Student: How does an antibody grip a surface where exposed aromatic and aliphatic side chains lie among charged ones? It has to cover the greasy parts without stranding a charge. Our example is a cold-shock protein from Bacteroidota, paired with an antibody Fv.

The target sequence: MIREGVVVFFNKLRGFGSICSNHEIFAFVARDVKGAIYTFNEVTFLVKETLSGKRAYEIKLLIRNLFAERK

The starting Fv: VH: EVQLVESGGGVVQPGGSLRLSCVASGFTVRYYVINWVRQAPGKGLEWVAFVFIYYNAEYYAESVRGRFTISRDDSKNTVFLQMDSLRPEDTAIYYCAKTEKYIRGGSRSRYLAHWGQGTLVTVSS VL: QSALTQPASVSGSPGQSITISCTGTSSDVENYNPVSWYRQHPGEAPKAIIFDNSRRLSGISNRFSGSKFGNTASLTISGLQAEDEADYYCAAFAAIKGTLFGGGTKVTVL

Here is the predicted structure of the unmutated complex.
Amino acid sequence: MIREGVVVFFNKLRGFGSICSNHEIFAFVARDVKGAIYTFNEVTFLVKETLSGKRAYEIKLLIRNLFAERK
Amino acid sequence: EVQLVESGGGVVQPGGSLRLSCVASGFTVRYYVINWVRQAPGKGLEWVAFVFIYYNAEYYAESVRGRFTISRDDSKNTVFLQMDSLRPEDTAIYYCAKTEKYIRGGSRSRYLAHWGQGTLVTVSS
Amino acid sequence: QSALTQPASVSGSPGQSITISCTGTSSDVENYNPVSWYRQHPGEAPKAIIFDNSRRLSGISNRFSGSKFGNTASLTISGLQAEDEADYYCAAFAAIKGTLFGGGTKVTVL
């Protein structure tokens, strides 16, 4: 299931970071990022179970159309 | 037009509590980063906290962590700052501010585009 | 104890140009973090004037220009006028550490 979150930390040099979605933190590694992202970008991602817990993968930049939410 | 209006400031003794309000109009607070920034008399600007309501992401400056808590009322388009265990060094004008982002491929620029007028908090005995 | 270093004050005569520096370290301000500038007249709230290092907000005079090279950002005010007398802050967004402000620079018009 595709989730939405915000990148709260991304160390590109060391190749790891974390995403916040609904108070939950998801670790990720740079190789699971599709394209370019930066700290505090909004992203879509998938979750996988690993031996060390839940990880984010298939991480992609989310560009919102704010006009669709105008009211 | 975008507007932010702070209220709830006042005079309290050390150890006291206050709850500040930031009422927004012209946009929906849920989808933006809302900040609290303070300025002690005669001093510079100091970031206090922010919330990104849509993601339930909230973060605090170390100087206030554990004492200040952000909450919200989406039906009133309002963000609150609950300030507990207040100290004399918390004396300041408190502003709320809306973060805007500059979209250019991946968003890289985030800045405090809109500010309220501020509300004064004085902590003294 | 500001993360970004600004001079405490800068002064100039009407019509002159002045420049305010804003310097961080690579650990305090990542080379990739864009800088924004805020002007605060006495008794008023801060107002954003420059974002993304060099872009002016709507309604801001083209006398204001910004740049960034390495870990140093600069705000230049040309054609200095009396209404430019204010405090000026640089800032950079540092994610979960929030917005890091410079210590502020008081601009005086002589």

Tutor: The site spans several strands and their neighbouring loops. We number sequentially along each chain and compare each candidate with the reference, the best design so far. All structures and binding effects here are computed, and only experiments could confirm them.

Student: What does the swap VH K101H in CDR-H3 do?

Tutor: It is expected to hurt. The lysine forms a salt bridge with target E42, which a shorter, mostly neutral histidine would probably lose. That is an inference, since this candidate has no reliable pose.

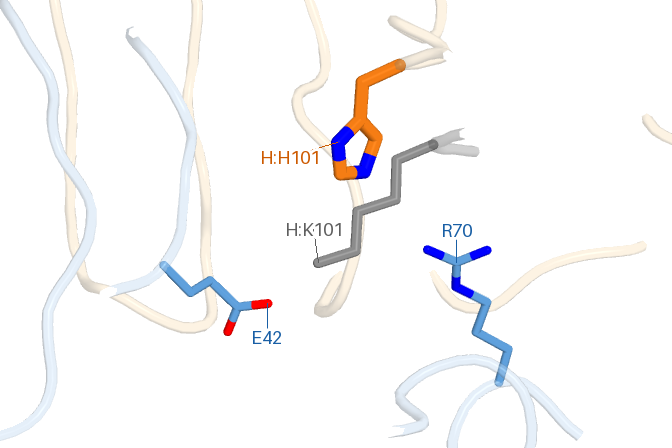
VH K101H near target E42 and R70, with the old side chain gray, the new one orange and target residues blue. In every panel, a dashed line is a polar contact in that particular model; the text follows the consensus of the predictions, so the two can differ.

Student: And VH Y55N in CDR-H2?

Tutor: That is predicted to weaken binding greatly. The tyrosine lies against target E4, G5, V6 and E42, hydrogen-bonds to E42 and R64, and pairs its backbone with that of N22. The asparagine's placement is uncertain, but it seems too small to span that stretch.

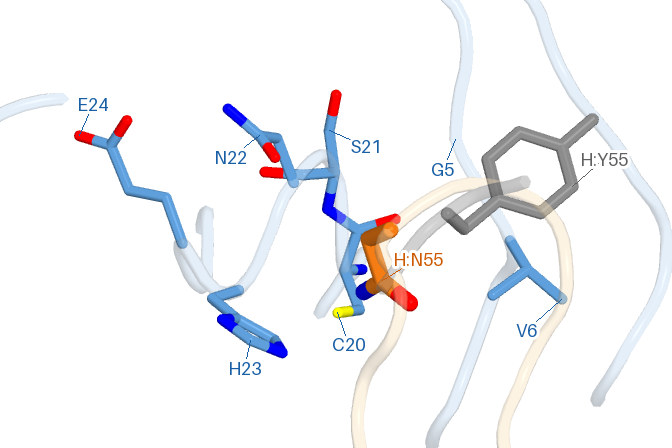
VH Y55N, overlaid on the earlier design's pose, with target G5, V6 and C20 through E24.

Student: Suppose VH F50V, N56H and S107H come together?

Tutor: The combination is expected to hurt badly. In CDR-H2, VH F50 rests on target F40, and VH N56 hydrogen-bonds with target N22 and H23. In CDR-H3, VH S107 has a backbone hydrogen bond to target N41. Any of these could suffer, and with simultaneous swaps and no dependable structure, we cannot assign blame.

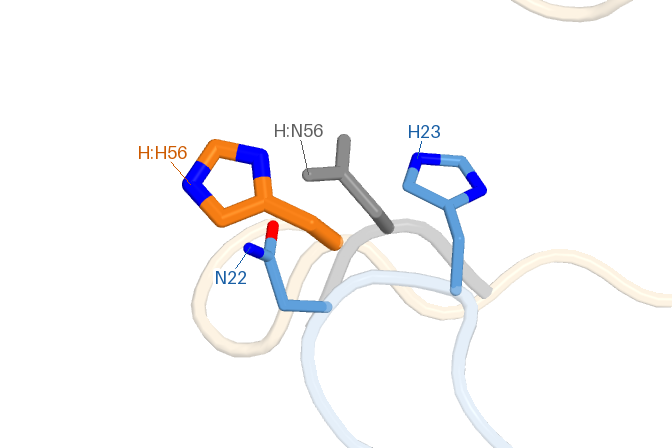
VH N56H beside target N22 and H23.

Student: What about VH Y32P in CDR-H1?

Tutor: Binding is predicted to weaken sharply. The tyrosine has no consistent target contact and the candidate's pose is unresolved, so contacts don't explain it. Proline restricts the backbone and removes an amide hydrogen, which might distort the loop that holds VH V33 against target F40.

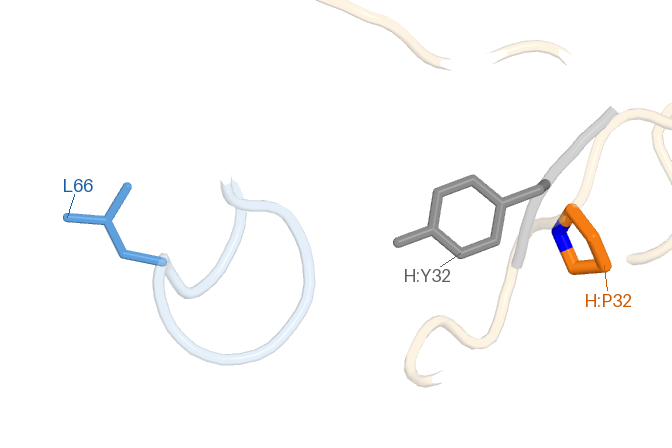
VH Y32P with target L66.

Student: How does VH F50D fare?

Tutor: It is expected to hurt. The phenylalanine meets the ring of target F40. There is no trustworthy pose for the aspartate, but burying a carboxylate there would presumably cost its hydration and offer little in return.

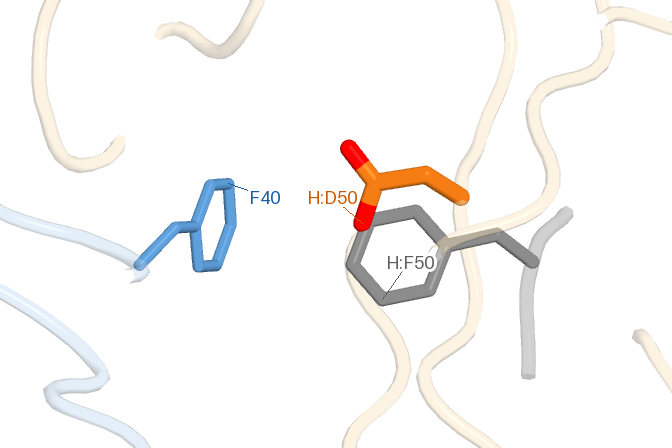
VH F50D next to target F40.

Student: What happens with VH Y54W in CDR-H2?

Tutor: This swap is predicted to weaken binding. The tyrosine hydrogen-bonds to target E4 and leans on target R64. Tryptophan is bulkier and lacks the hydroxyl. Either difference could matter, but its position is too uncertain to say.

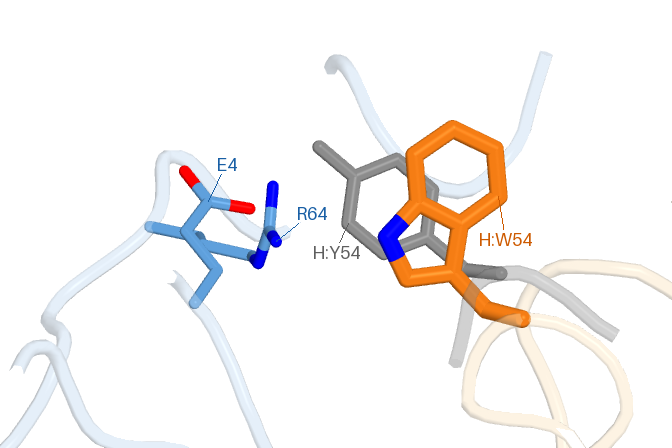
VH Y54W with target E4 and R64.

Student: And VH Y55W, K101Y and S107Q together?

Tutor: They are expected to hurt a great deal, so the starting design remains the reference. VH Y55 and K101 both engage target E42, and VH S107 bonds to target N41. Replacing the partners of E42 is a plausible cause, though no clear pose emerges and the swaps' effects cannot be separated.

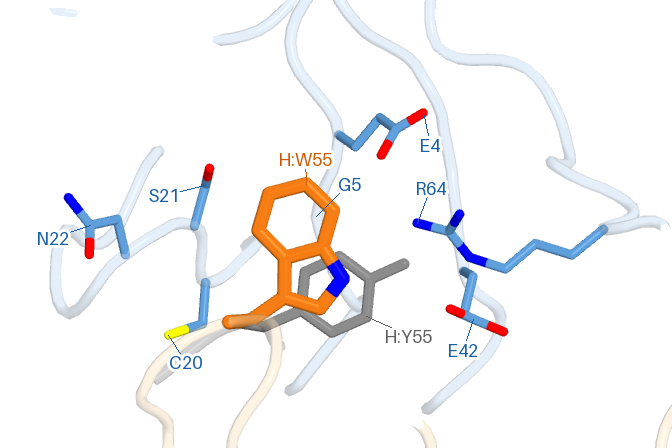
VH Y55W, superimposed on the earlier design's pose, with target E4, G5, C20, S21, N22, E42 and R64.

Student: What does VH T99I in CDR-H3 do?

Tutor: It is predicted to strengthen binding, and this candidate becomes the reference. The threonine has no stable contact with the target, whereas isoleucine packs against target F40. A larger, nonpolar side chain probably fills out the pocket that VH V33, VH F50 and VL F93 form around that ring.

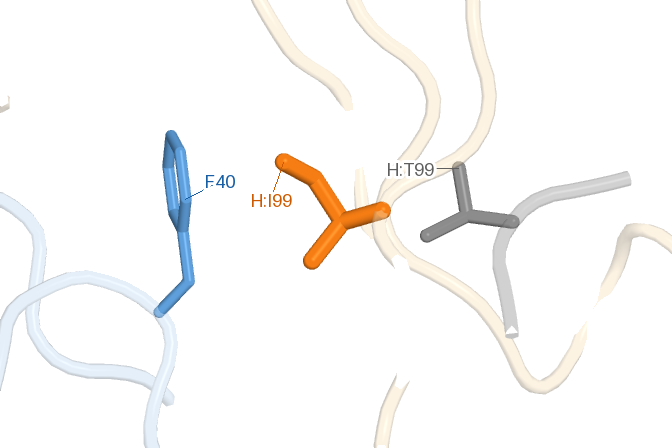
VH T99I beside target F40.

Student: What about VL I96E in CDR-L3?

Tutor: That is expected to help, and it joins VH T99I in the reference. The isoleucine, which touches target V8 in the starting model, lies on target F9 once VH I99 is present. Glutamate lies on F9 too, so the contacts leave the gain unexplained. Perhaps its methylenes maintain the packing while its charged tip stays in water.

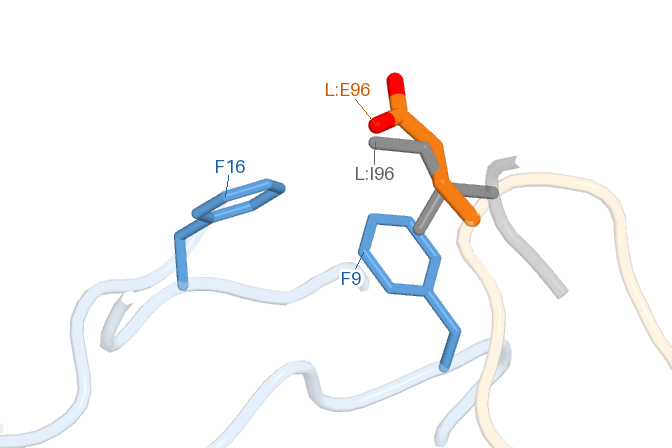
VL I96E with target F9 and F16.

Student: And VL N31G in CDR-L1?

Tutor: Predicted binding is essentially unchanged, and the swap is not kept. The asparagine only grazes target K12 and L13, while glycine makes no lasting contact. Apparently there is little to lose.

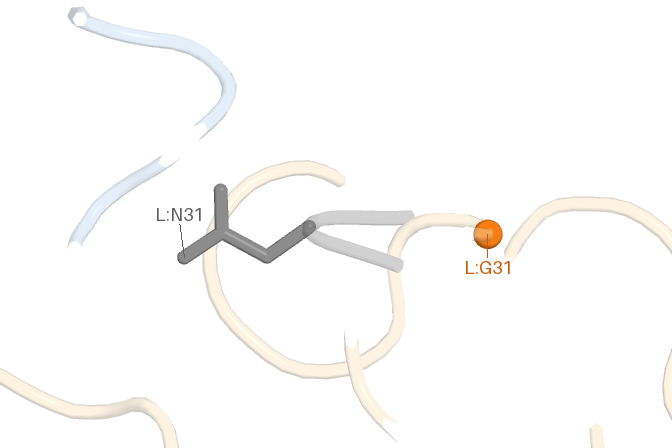
VL N31G, with the old binder laid onto the new pose and no target residue close enough to draw.

Student: How about VH Y54E?

Tutor: It is expected to hurt. In the current reference, the tyrosine simply rests against target R64. Glutamate forms salt bridges with target R64 and R70, but also sits near the like charge of target E42. Elsewhere, VH Y55 gains packing on target V6, while VH E58 loses its hydrogen bond to target H23 and VH R110 leaves target F40. Repulsion may offset the new bridges. Since tryptophan also fares worse, tyrosine's particular size and shape may matter as well.

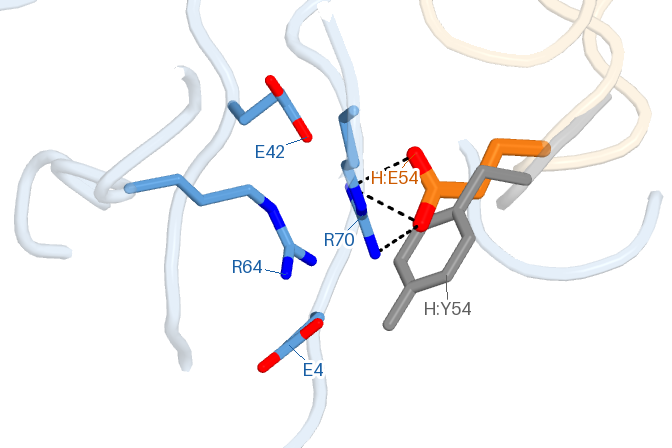
VH Y54E among target E4, E42, R64 and R70.

Student: What if VH Y102I is combined with VL Y32F and VL F93I?

Tutor: Together they are predicted to weaken binding. In CDR-H3, VH position 102 trades a glancing touch on target L66 for packing on L61. In CDR-L1, VL F32 keeps target K12 and adds L13. In CDR-L3, VL I93 still covers target T39 and F40 but loses the backbone hydrogen bond to T39.

Farther off, VH Y55 gains target V6 and VH K101 gains a salt bridge to target E69, while the VH E58 bond to target H23 and the VH R110 contact with target F40 disappear. The losses seem to outweigh the gains, though no single swap can be blamed.

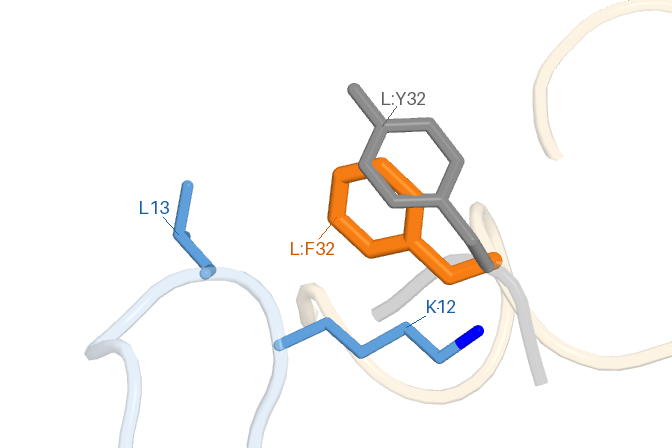
VL Y32F with target K12 and L13.

Student: What does the reversal VH I99T do?

Tutor: It is expected to hurt severely, so isoleucine stays. Here both residues touch target F40, while VH Y55 again gains target V6 and VH E58 loses its bond to target H23. Taken with the forward swap, this suggests that touching F40 is not enough, and that a fuller nonpolar cover suits it better than threonine with its hydroxyl.

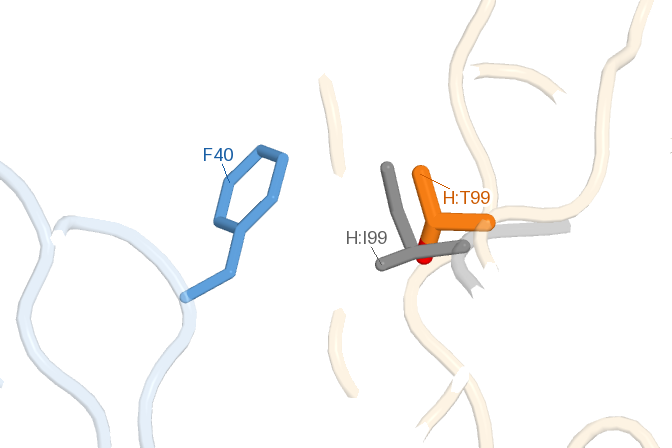
VH I99T next to target F40.

Student: And VH R30K with VL N31G and VL F93H?

Tutor: This set is predicted to strengthen binding, and all three swaps enter the reference. Neither arginine nor lysine at VH position 30, in CDR-H1, holds a target contact. VL G31 gives up the faint touch on target K12 and L13. VL H93 keeps the phenylalanine's packing on target T39 and F40, along with the backbone hydrogen bond to T39. VL N31G alone is about neutral, which hints at the other swaps or their combination, but the contacts reveal no cause.

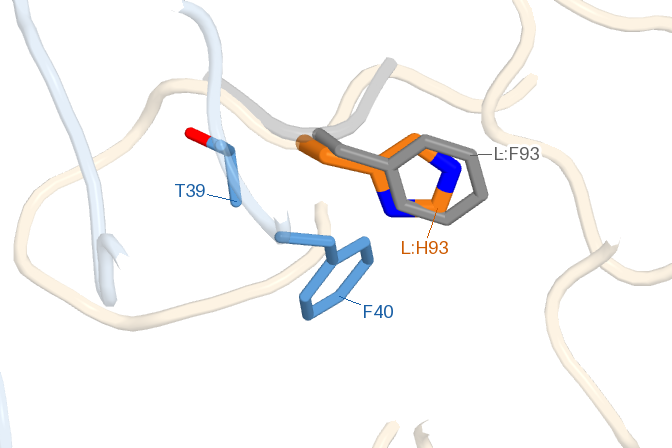
VL F93H beside target T39 and F40.

Student: What about VL A94S in CDR-L3?

Tutor: It is expected to make little difference, and the reference stands. Alanine and serine both just brush target F9, F10, N11 and T39, so the hydroxyl seems to find no partner. Elsewhere, VL Y32 gains packing on target K12, and VH R108 loses a hydrogen bond to target Y38.

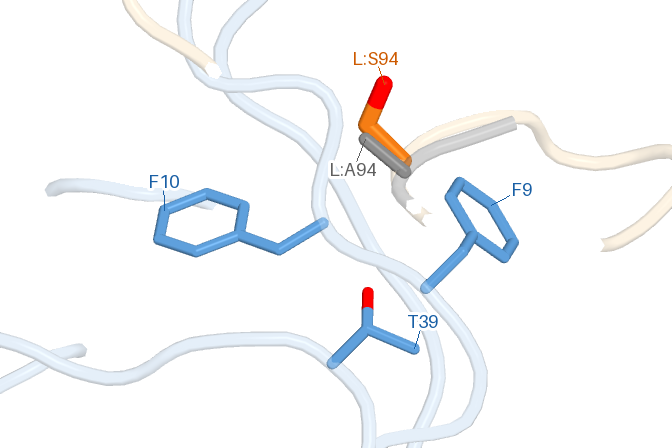
VL A94S with target F9, F10 and T39.

Student: And VL A94I at the same spot?

Tutor: Predicted binding stays about level, so alanine remains. Isoleucine only skims target F9 and T39, dropping the light touches on F10 and N11, and VL Y32 again picks up target K12. This position appears to tolerate polarity or bulk without profiting from either.

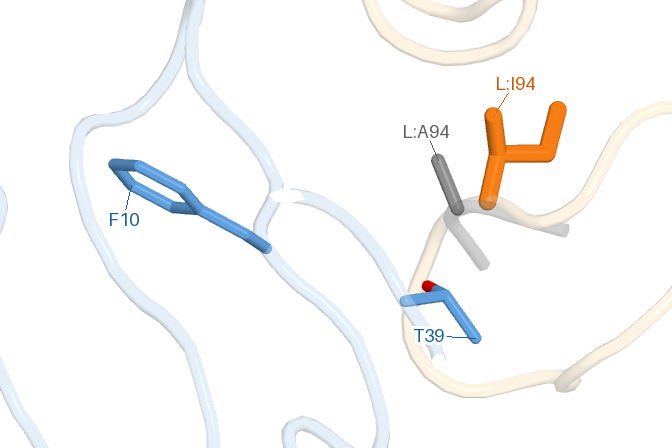
VL A94I with target F10 and T39.

Student: What comes of VH N56Q and VH E58H with VL A95M?

Tutor: They are predicted to weaken binding substantially. VH N56 fits against target N22 and H23, pairing backbone to backbone with both and also hydrogen-bonding to N22. The longer glutamine bonds and packs with H23 alone. VH H58 loses the glutamate's hydrogen bond to target H23 and finds no replacement. In CDR-L3, VL M95 packs against target N11, where alanine only grazes target F9. The loosened hold on the target's N22–H23 loop is the likeliest cause, though no swap is isolated.

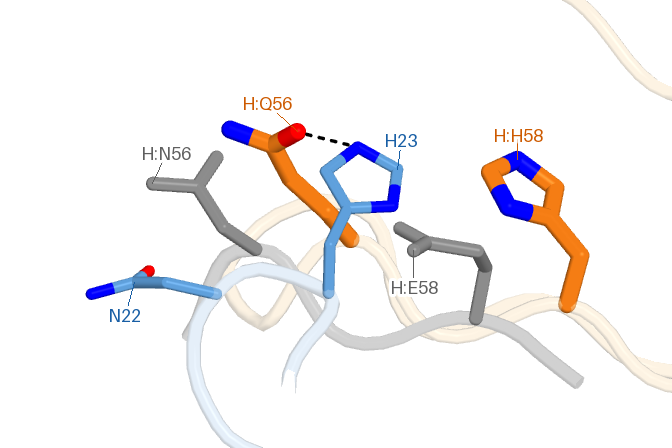
VH N56Q and E58H with target N22 and H23.

Student: Which design comes out best overall?

Tutor: The one carrying VH R30K and T99I with VL N31G, F93H and I96E. It is predicted to bind far better than the start, and its interface is modelled with confidence.

Its sequence: VH: EVQLVESGGGVVQPGGSLRLSCVASGFTVKYYVINWVRQAPGKGLEWVAFVFIYYNAEYYAESVRGRFTISRDDSKNTVFLQMDSLRPEDTAIYYCAKIEKYIRGGSRSRYLAHWGQGTLVTVSS VL: QSALTQPASVSGSPGQSITISCTGTSSDVEGYNPVSWYRQHPGEAPKAIIFDNSRRLSGISNRFSGSKFGNTASLTISGLQAEDEADYYCAAHAAEKGTLFGGGTKVTVL

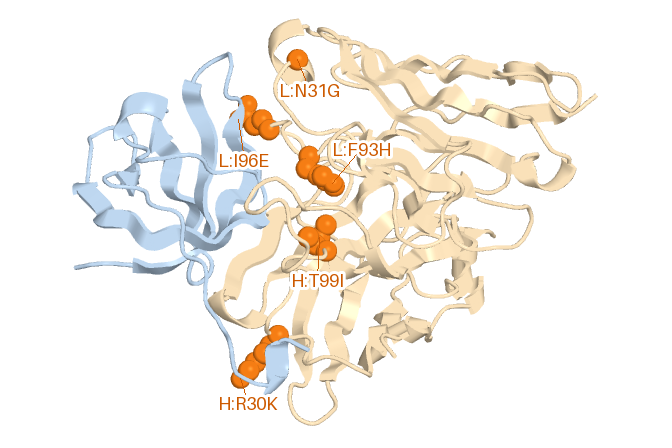
The whole final complex, with the target pale blue, the binder pale orange and side chains that differ from the start as orange spheres.

Student: So what does this target want from a binder?

Tutor: The predictions favor a largely nonpolar pocket around target F40, with isoleucine at VH 99 and phenylalanine at VH 50. VH V33, VH R110 and a ring at VL 93 complete it in the model. Around target E42 and R64, they favor lysine at VH 101 and tyrosines at VH 54 and 55. The target's N22–H23 loop appears to suit the hydrogen bonding of VH N56 and E58, though that evidence comes from combined swaps. Glutamate is preferred to isoleucine at VL 96, beside target F9, while VL 31 and 94 have some latitude.

The predictions argue against aspartate or threonine at VH 50 and 99 respectively, an acid close to target E42, proline at VH 32, and resizing the VH 54 and 55 tyrosines. They also favor judging each new contact against what is lost, since even candidates that add salt bridges can be expected to bind more weakly.